# Nanobody replacements against a PilZ domain-containing protein from Cystobacterineae

Target sequence: MSSSSSQGRDKRVYPRIQVALTAHCRIGNRFIRDAVADLSEGGLYLRTREPAREGTAVRVALALPFADGPRYCTLVGSVARVDRDSRGLTKGLGVSFETIETEVPDREALKGFLAKAG

Starting nanobody, numbered sequentially like the target: QVQLQESGGGLVQAGGSLRLSCAASGRTDSINIMGWFRQAPGKEREFVAAIILIPGSTNYADSVKGRFTISRDNAKNTVYLQMNSLKPEDTAVYYCAAAIFIGHLYEFKYWGQGTQVTVSS

Structure prediction before any mutation:
């Protein structure tokens, strides 16, 4: 019996969207404030000069804009990629979310935001 | 200037609870992160917990997760640390701290005088 549901489900995953959201983050033992440049269900790109190693734990606090007001959420993940400029300095961090560590209401707020912003 | 005043420290038996308070006054409009650090005799000061006031995110050191809860009273510039299931290892002077934004980084610049927490066995 061939199942086709997994391929259709993958086509319905919300893509990365371009955003300009301020994020307050804990990266390791440092607290920063920088811009999120894109966002998806699985991760985000943080435009930051803060150095970090792949695997470093990250908590990202966002105010997601909805028509009836902002929804605050904390997304939990780790550094998946470090982007560097031509001098080797950090210019951005790709963050991959850890779904189990992010609370259900925060995951649902993210899904709702992506469905409406896309 | 920002002034921070801690209260709520004391002596408690292991397994007990304490609640620390920190009231912020002065020019607090630029403060978006408040937290708690602690220092035991002969040891370096260590991070305990912090709250990002807007959008309201809490952060904990691994050693206190599940036992300590940081919270805020929105009507007052006051942050609380509820400490449950206290252990002798939690004995320390607890400092309230507030961070200022410098570049992309928050630096904890304002500090209270500290309040002693002593956990006896």
């Amino acid at each position: 019996m061939s199942s086709s549901s997994s391929q259709g489900r993958d086509k319905r995953v919300y893509p990365r969207i371009q955003v300009a959201l301020t994020a307050h983050c804990r990266i390791g033992n440092r607290f920063i404030r920088d811009a999120v440049a894109d966002l998806s269900e699985g991760g985000l790109y943080l435009r930051t000069r803060e150095p970090a190693r792949e695997g470093t734990a990250v908590r990202v606090a966002l105010a997601l804009p909805f028509a009836d007001g902002p929804r605050y959420c904390t997304l939990v993940g780790s550094v998946a990629r470090v982007d560097r400029d031509s001098r080797g300095l950090t210019k951005g961090l790709g963050v991959s979310f850890e779904t189990i560590e992010t609370e259900v209401p925060d995951r649902e707020a993210l899904k709702g935001f992506l469905a409406k912003a896309g | 200037q920002v002034q921070l005043q801690e209260s709520g420290g004391g002596l408690v038996q292991a397994g007990g609870s304490l609640r620390l308070s920190c009231a912020a006054s002065g020019r607090t409009d630029s403060i978006n992160i408040m937290g708690w650090f602690r220092q035991a005799p002969g040891k370096e000061r260590e991070f305990v917990a912090a709250i990002i006031l807007i959008p309201g995110s809490t952060n904990y050191a691994d050693s206190v997760k599940g036992r300590f809860t940081i919270s805020r009273d929105n009507a007052k510039n006051t942050v609380y640390l509820q400490m449950n299931s206290l252990k002798p290892e939690d004995t320390a002077v607890y400092y309230c701290a507030a961070a200022i934004f410098i570049g992309h980084l928050y630096e904890f610049k304002y500090w209270g005088q500290g309040t002693q927490v002593t956990v006896s066995s």

All structures and binding effects described here are computed predictions rather than measurements.

## I to F at position 52 and L to R at position 105

With these replacements, the binder's predicted hold on the target tightens, and the mutant becomes the template. In CDR2, F52 keeps the contact with target H24 and also reaches target F31. In CDR3, R105 forms a salt bridge with target E50, although it lies near the like-charged R30 that leucine touched. Either change could supply the gain.

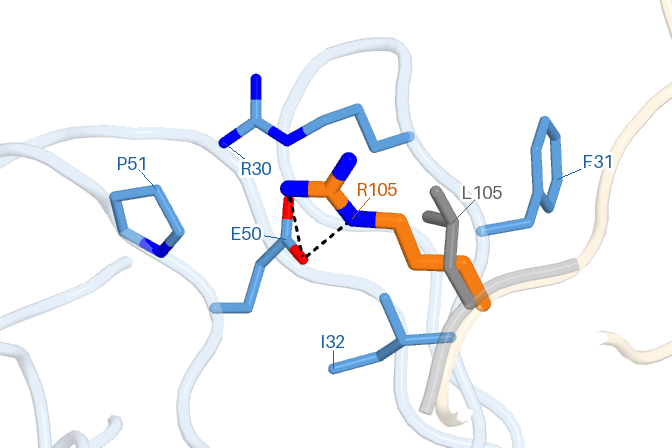
L to R at position 105, with the old side chain gray, the new one orange, and target R30, F31, I32 and E50 blue. Each close-up shows one of several predicted models, with close polar atoms joined by dashes; the discussion ignores those that don't recur across predictions.

## N to E at position 32 and H to R at position 104

With the template as the baseline, this pair leaves predicted affinity about level and is not kept. Binder E32, in CDR1, gains a salt bridge to target R33. In CDR3, R104 gives up histidine's hydrogen bonds to target E50 and the R33 backbone, and settles against the positive target R49. Gain and loss may cancel.

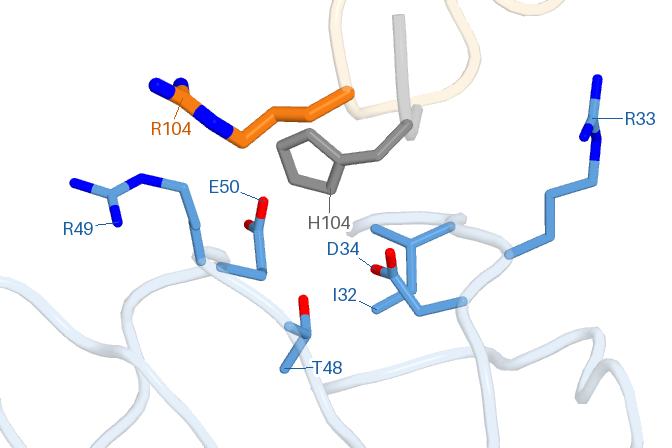
H to R at position 104, near target R33, R49 and E50.

## H to R at position 104

With this replacement alone, the binder is predicted to underperform the template by far. Arginine loses both hydrogen bonds and only grazes target I32 and R33. The comparison suggests that binder E32 offsets a real cost in the previous mutant.

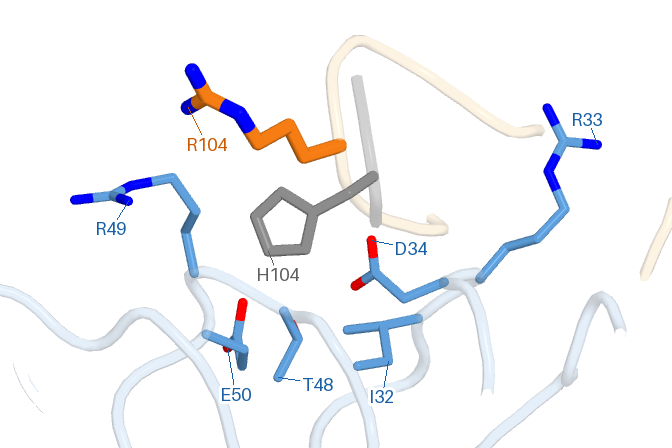
H to R at position 104, beside target I32, R33 and E50.

## F to M at position 52 and F to Y at position 101

Predicted affinity after these replacements is greatly reduced. Binder M52 still meets target H24 and F31, while Y101 in CDR3 stays against target R33 and adds a hydrogen bond to its backbone. Binder K65 comes near the like-charged target R59, but the contacts hardly explain so large a drop.

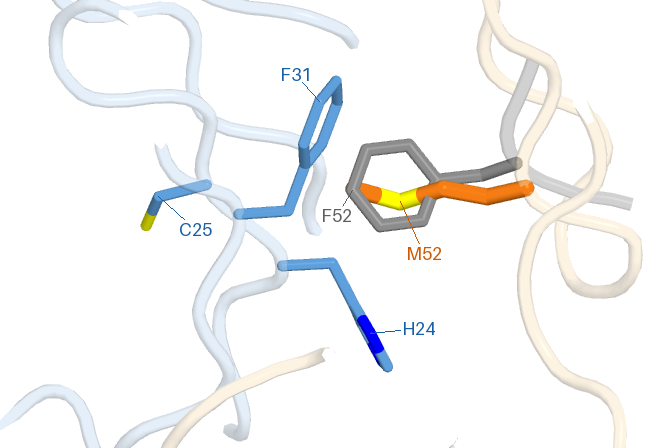
F to M at position 52, beside target H24, C25 and F31.

## P to L at position 55 and S to D at position 57

With these CDR2 replacements, the modelled hold is essentially unchanged, so the template stays. Binder L55 touches target H24 as well as Y72. D57 preserves the hydrogen bond to target T74 and forms a salt bridge with target R59, which loses its hydrogen bond to binder N59, possibly a simple exchange of partners.

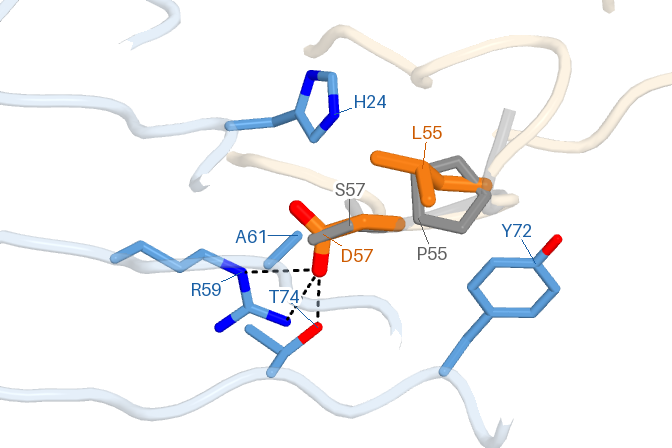
P to L at position 55 and S to D at position 57, near target H24, R59, Y72 and T74.

## I to M at position 33 and P to S at position 55

Relative to the template, this pair lowers predicted affinity. Binder M33, in CDR1, still touches target F31, and S55 still touches target Y72. However, binder A50 loses contact with F31, hinting at a poorer fit around that ring.

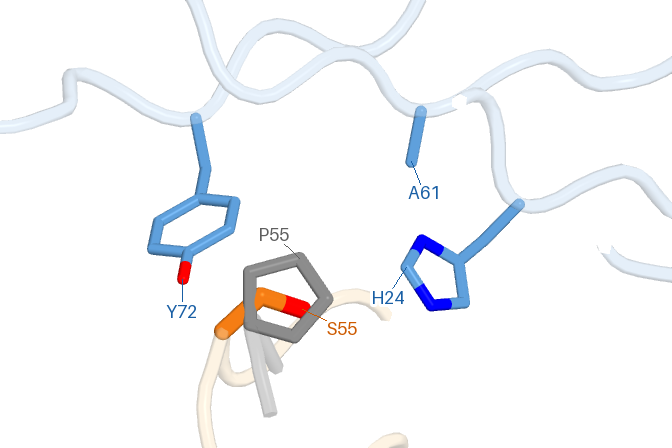
P to S at position 55, near target H24, A61 and Y72.

## I to L at position 33

With leucine in place, the binder is predicted to outbind the template by a wide margin, and this mutant becomes the template. Both side chains touch target F31, but binder F52 now also reaches target C25, and binder H104 rests against target E50. Moving the side-chain branch away from the backbone may let the neighbouring loops seat better.

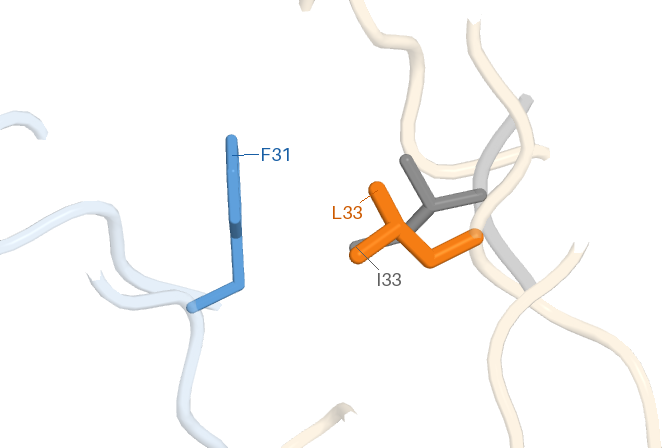
I to L at position 33, beside target F31.

## P to F at position 55 and Y to F at position 106

Predicted affinity after this pair is sharply reduced, and the mutant cannot be placed reliably on the target. In the template, binder P55 touches target A61 and Y72, while Y106 in CDR3 hydrogen-bonds to target H24 and the F31 backbone. Phenylalanine lacks the tyrosine hydroxyl, a plausible cost, though this mutant cannot separate the two replacements.

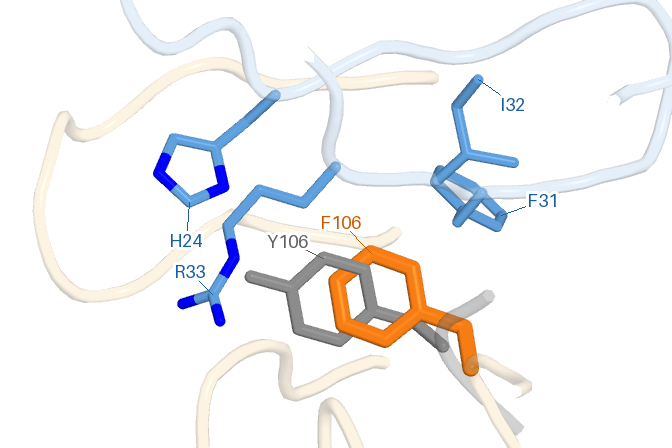
Y to F at position 106, overlaid on the template's pose near target H24, F31, I32 and R33.

## S to V at position 57 and R to G at position 105

With these replacements, the predicted hold loosens greatly. Binder V57 touches target A61 but cannot make serine's hydrogen bond to T74. G105 forfeits the salt bridge to target E50, and binder Y106 loses its bond to target H24. Removing polar anchors from two loops probably costs more than valine returns.

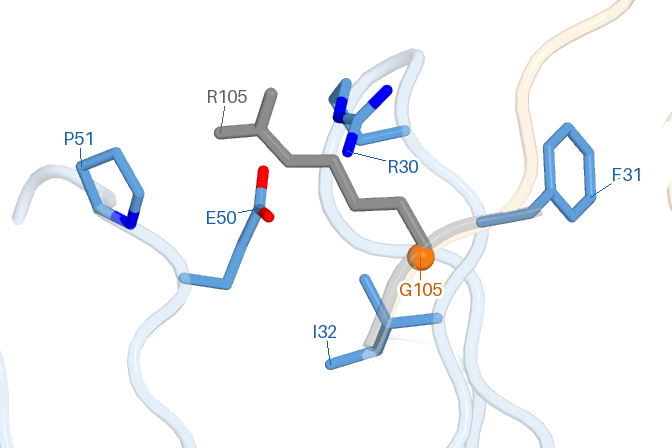
R to G at position 105, near target R30, I32 and E50.

## N to S at position 32 and F to D at position 101

Against the template, this pair lowers predicted affinity steeply. Binder position 32 contributes little contact before or after. D101 trades an aromatic contact with target R33 for a salt bridge, while binder H104 leaves target I32 and switches its hydrogen bond from E50 to D34. Pairing charges may not repay the lost nonpolar contact.

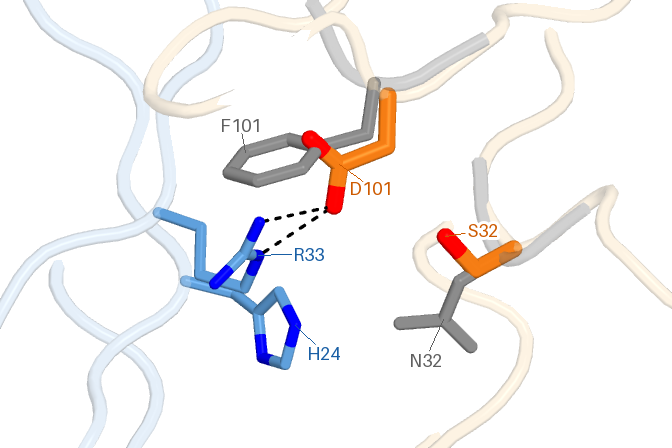
N to S at position 32 and F to D at position 101, near target H24 and R33.

## P to F at position 55 and F to L at position 101

With these in place, the binder is expected to outbind the template, and the mutant takes over that role. Binder F55 spreads across target H24, A61, L62, A63 and Y72, where proline reaches only A61 and Y72. Binder I54 also meets Y72, and L101 maintains contact with target R33. Broader coverage is a plausible cause, though neither replacement is isolated. F55 is evidently tolerated, which casts suspicion on F106 in the earlier pairing.

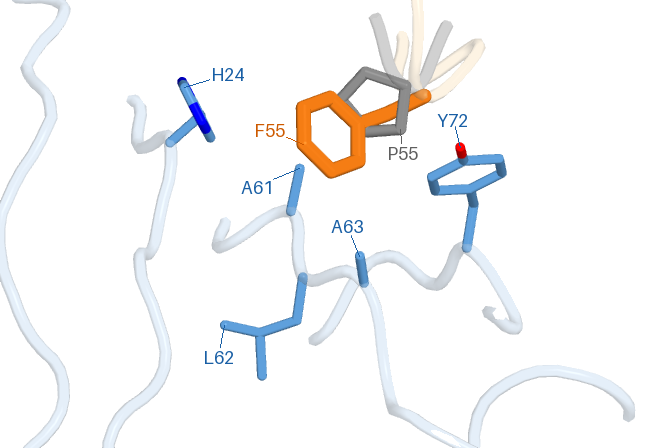
P to F at position 55, among target H24, A61, L62, A63 and Y72.

## L to M at position 33 and R to H at position 105

Predicted affinity after these replacements is reduced. Binder H105 touches target I32 but offers E50 a hydrogen bond instead of a salt bridge, and binder H104 loses its own bond to E50. As in the earlier M33 mutant, binder A50 parts from target F31, suggesting that methionine fits less well here.

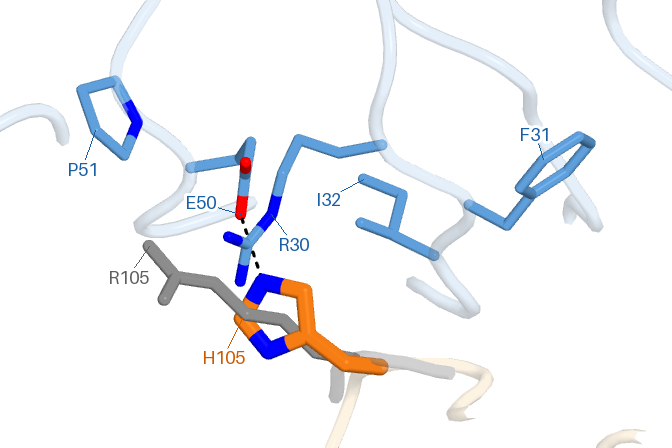
R to H at position 105, near target R30, I32 and E50.

## L to T at position 33 and F to Y at position 52

With this pair, the computed hold loosens considerably. The smaller, polar T33 no longer holds target F31, and binder Y52 misses target C25. Binder positions 54, 55 and 57 also shed contacts, suggesting that CDR2 sits less snugly.

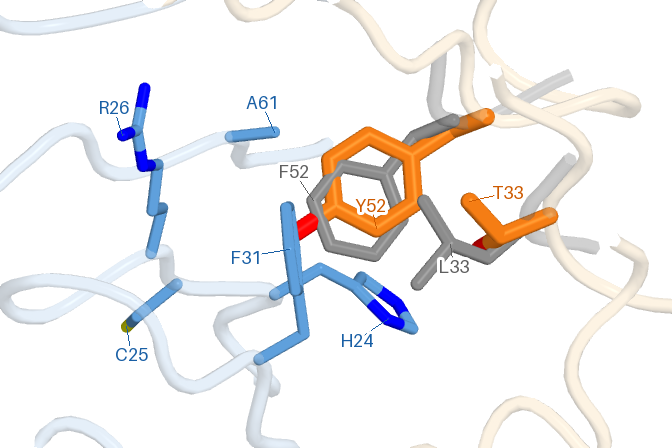
L to T at position 33 and F to Y at position 52, near target H24, C25 and F31.

## F to Y at position 52 and Y to H at position 106

Compared with the template, these replacements lower predicted affinity. Binder H106 reproduces tyrosine's contacts, including the hydrogen bond to target H24. Y52 keeps H24 but exchanges target C25 and F31 for A61. Both Y52 mutants lose C25, so the hydroxyl may be unwelcome, although the smaller ring at 106 could also contribute.

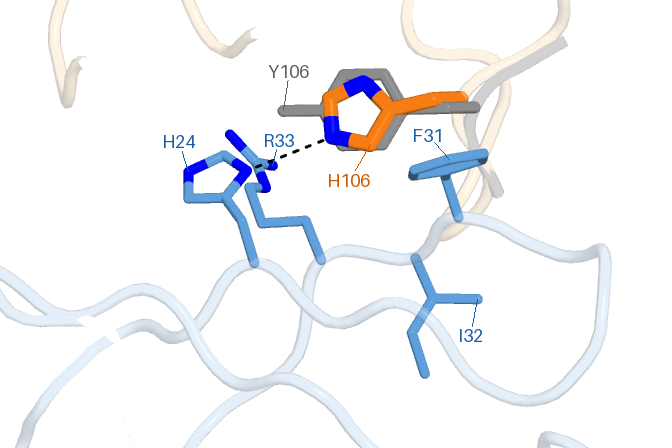
Y to H at position 106, beside target H24, F31 and I32.

## A to W at position 50 and H to F at position 104

With both in place, the binder is predicted to fall far short of the template, and no dependable binding arrangement emerges. Tryptophan may crowd the spot where binder A50 meets target F31. Phenylalanine cannot supply histidine's side-chain hydrogen bonds around target D34 and E50. Either could be responsible.

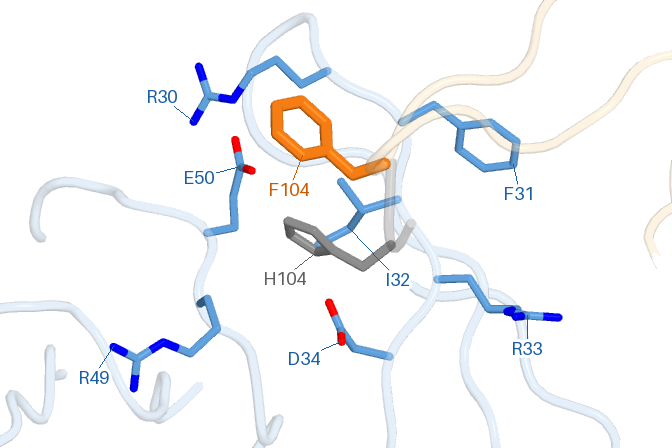
H to F at position 104, near target I32, R33, D34 and E50.

## S to D at position 57 and N to Y at position 59

Predicted affinity after these CDR2 replacements is reduced. Binder D57 retains the bond to target T74, this time without a salt bridge, and Y59 adds target R59 to asparagine's contacts with R26 and F31. Binder F52, I54 and F55 each lose a contact, so the added bulk may displace the loop.

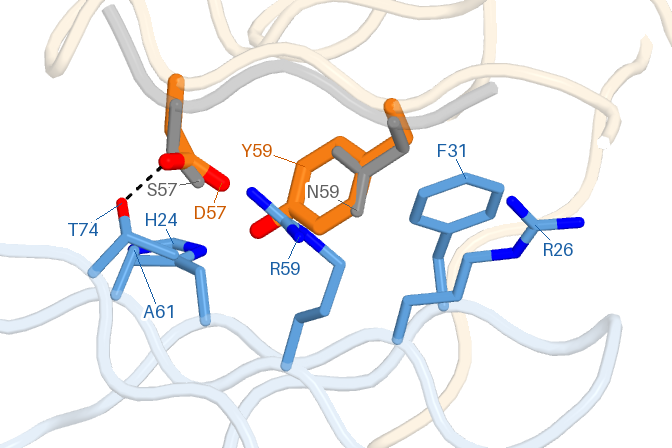
S to D at position 57 and N to Y at position 59, near target R26, F31, R59 and T74.

## A to V at position 50 and R to N at position 105

With this pair, the predicted hold loosens. Binder V50 touches target F31 as alanine does. N105 only brushes the target, and both the salt bridge and binder H104's hydrogen bond to target E50 disappear. Losing these is a likely cause, though valine may share the cost.

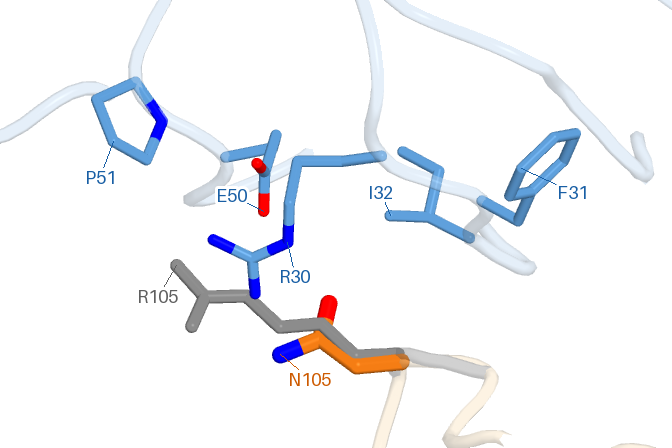
R to N at position 105, near target R30, I32 and E50.

## What the target wants from a binder

The best design carries I to L at position 33, I to F at 52, P to F at 55, F to L at 101 and L to R at 105. Its interface is confidently modelled, and it is predicted to bind far better than the starting nanobody.

Final sequence: QVQLQESGGGLVQAGGSLRLSCAASGRTDSINLMGWFRQAPGKEREFVAAIFLIFGSTNYADSVKGRFTISRDNAKNTVYLQMNSLKPEDTAVYYCAAAILIGHRYEFKYWGQGTQVTVSS

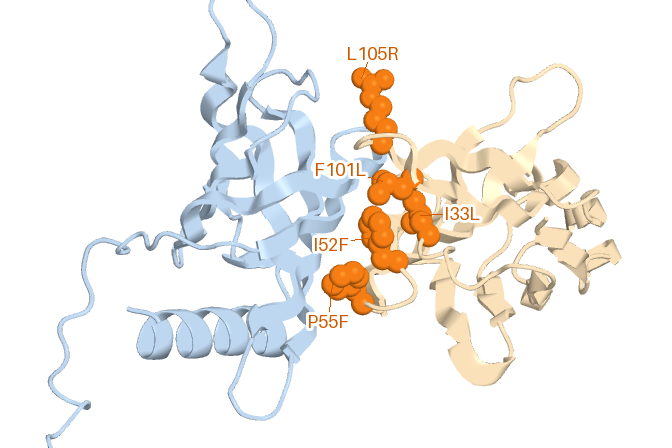
The final complex, with the target pale blue, the binder pale orange, and side chains that differ from the start as orange spheres.

The predictions favor a close, largely nonpolar fit around target F31, made by binder L33, F47, A50, F52, N59, Y106 and F108. Leucine at 33 has the clearest support, as the only gain traced to a single replacement. Nearby, they favor phenylalanine at 55 over the target's A61 to Y72 strand surface, and a nonpolar side chain at 101 against target R33.

Polar anchors complete the favored interface: binder S57 to target T74, Y106 to target H24, H104 to target D34 and E50, and R105 to target E50. The target's R26, F31, R33 and R59 also take part in hydrogen bonds involving backbone atoms.

The predictions argue against arginine at binder position 104 on its own. More tentatively, because the evidence comes from pairs, they disfavor methionine or threonine at 33, extra bulk at 50 or 59, tyrosine or methionine at 52, losing the positive charge at 105, and removing hydrogen-bonding groups at 57, 104 or 106. A new salt bridge does not by itself ensure better predicted binding.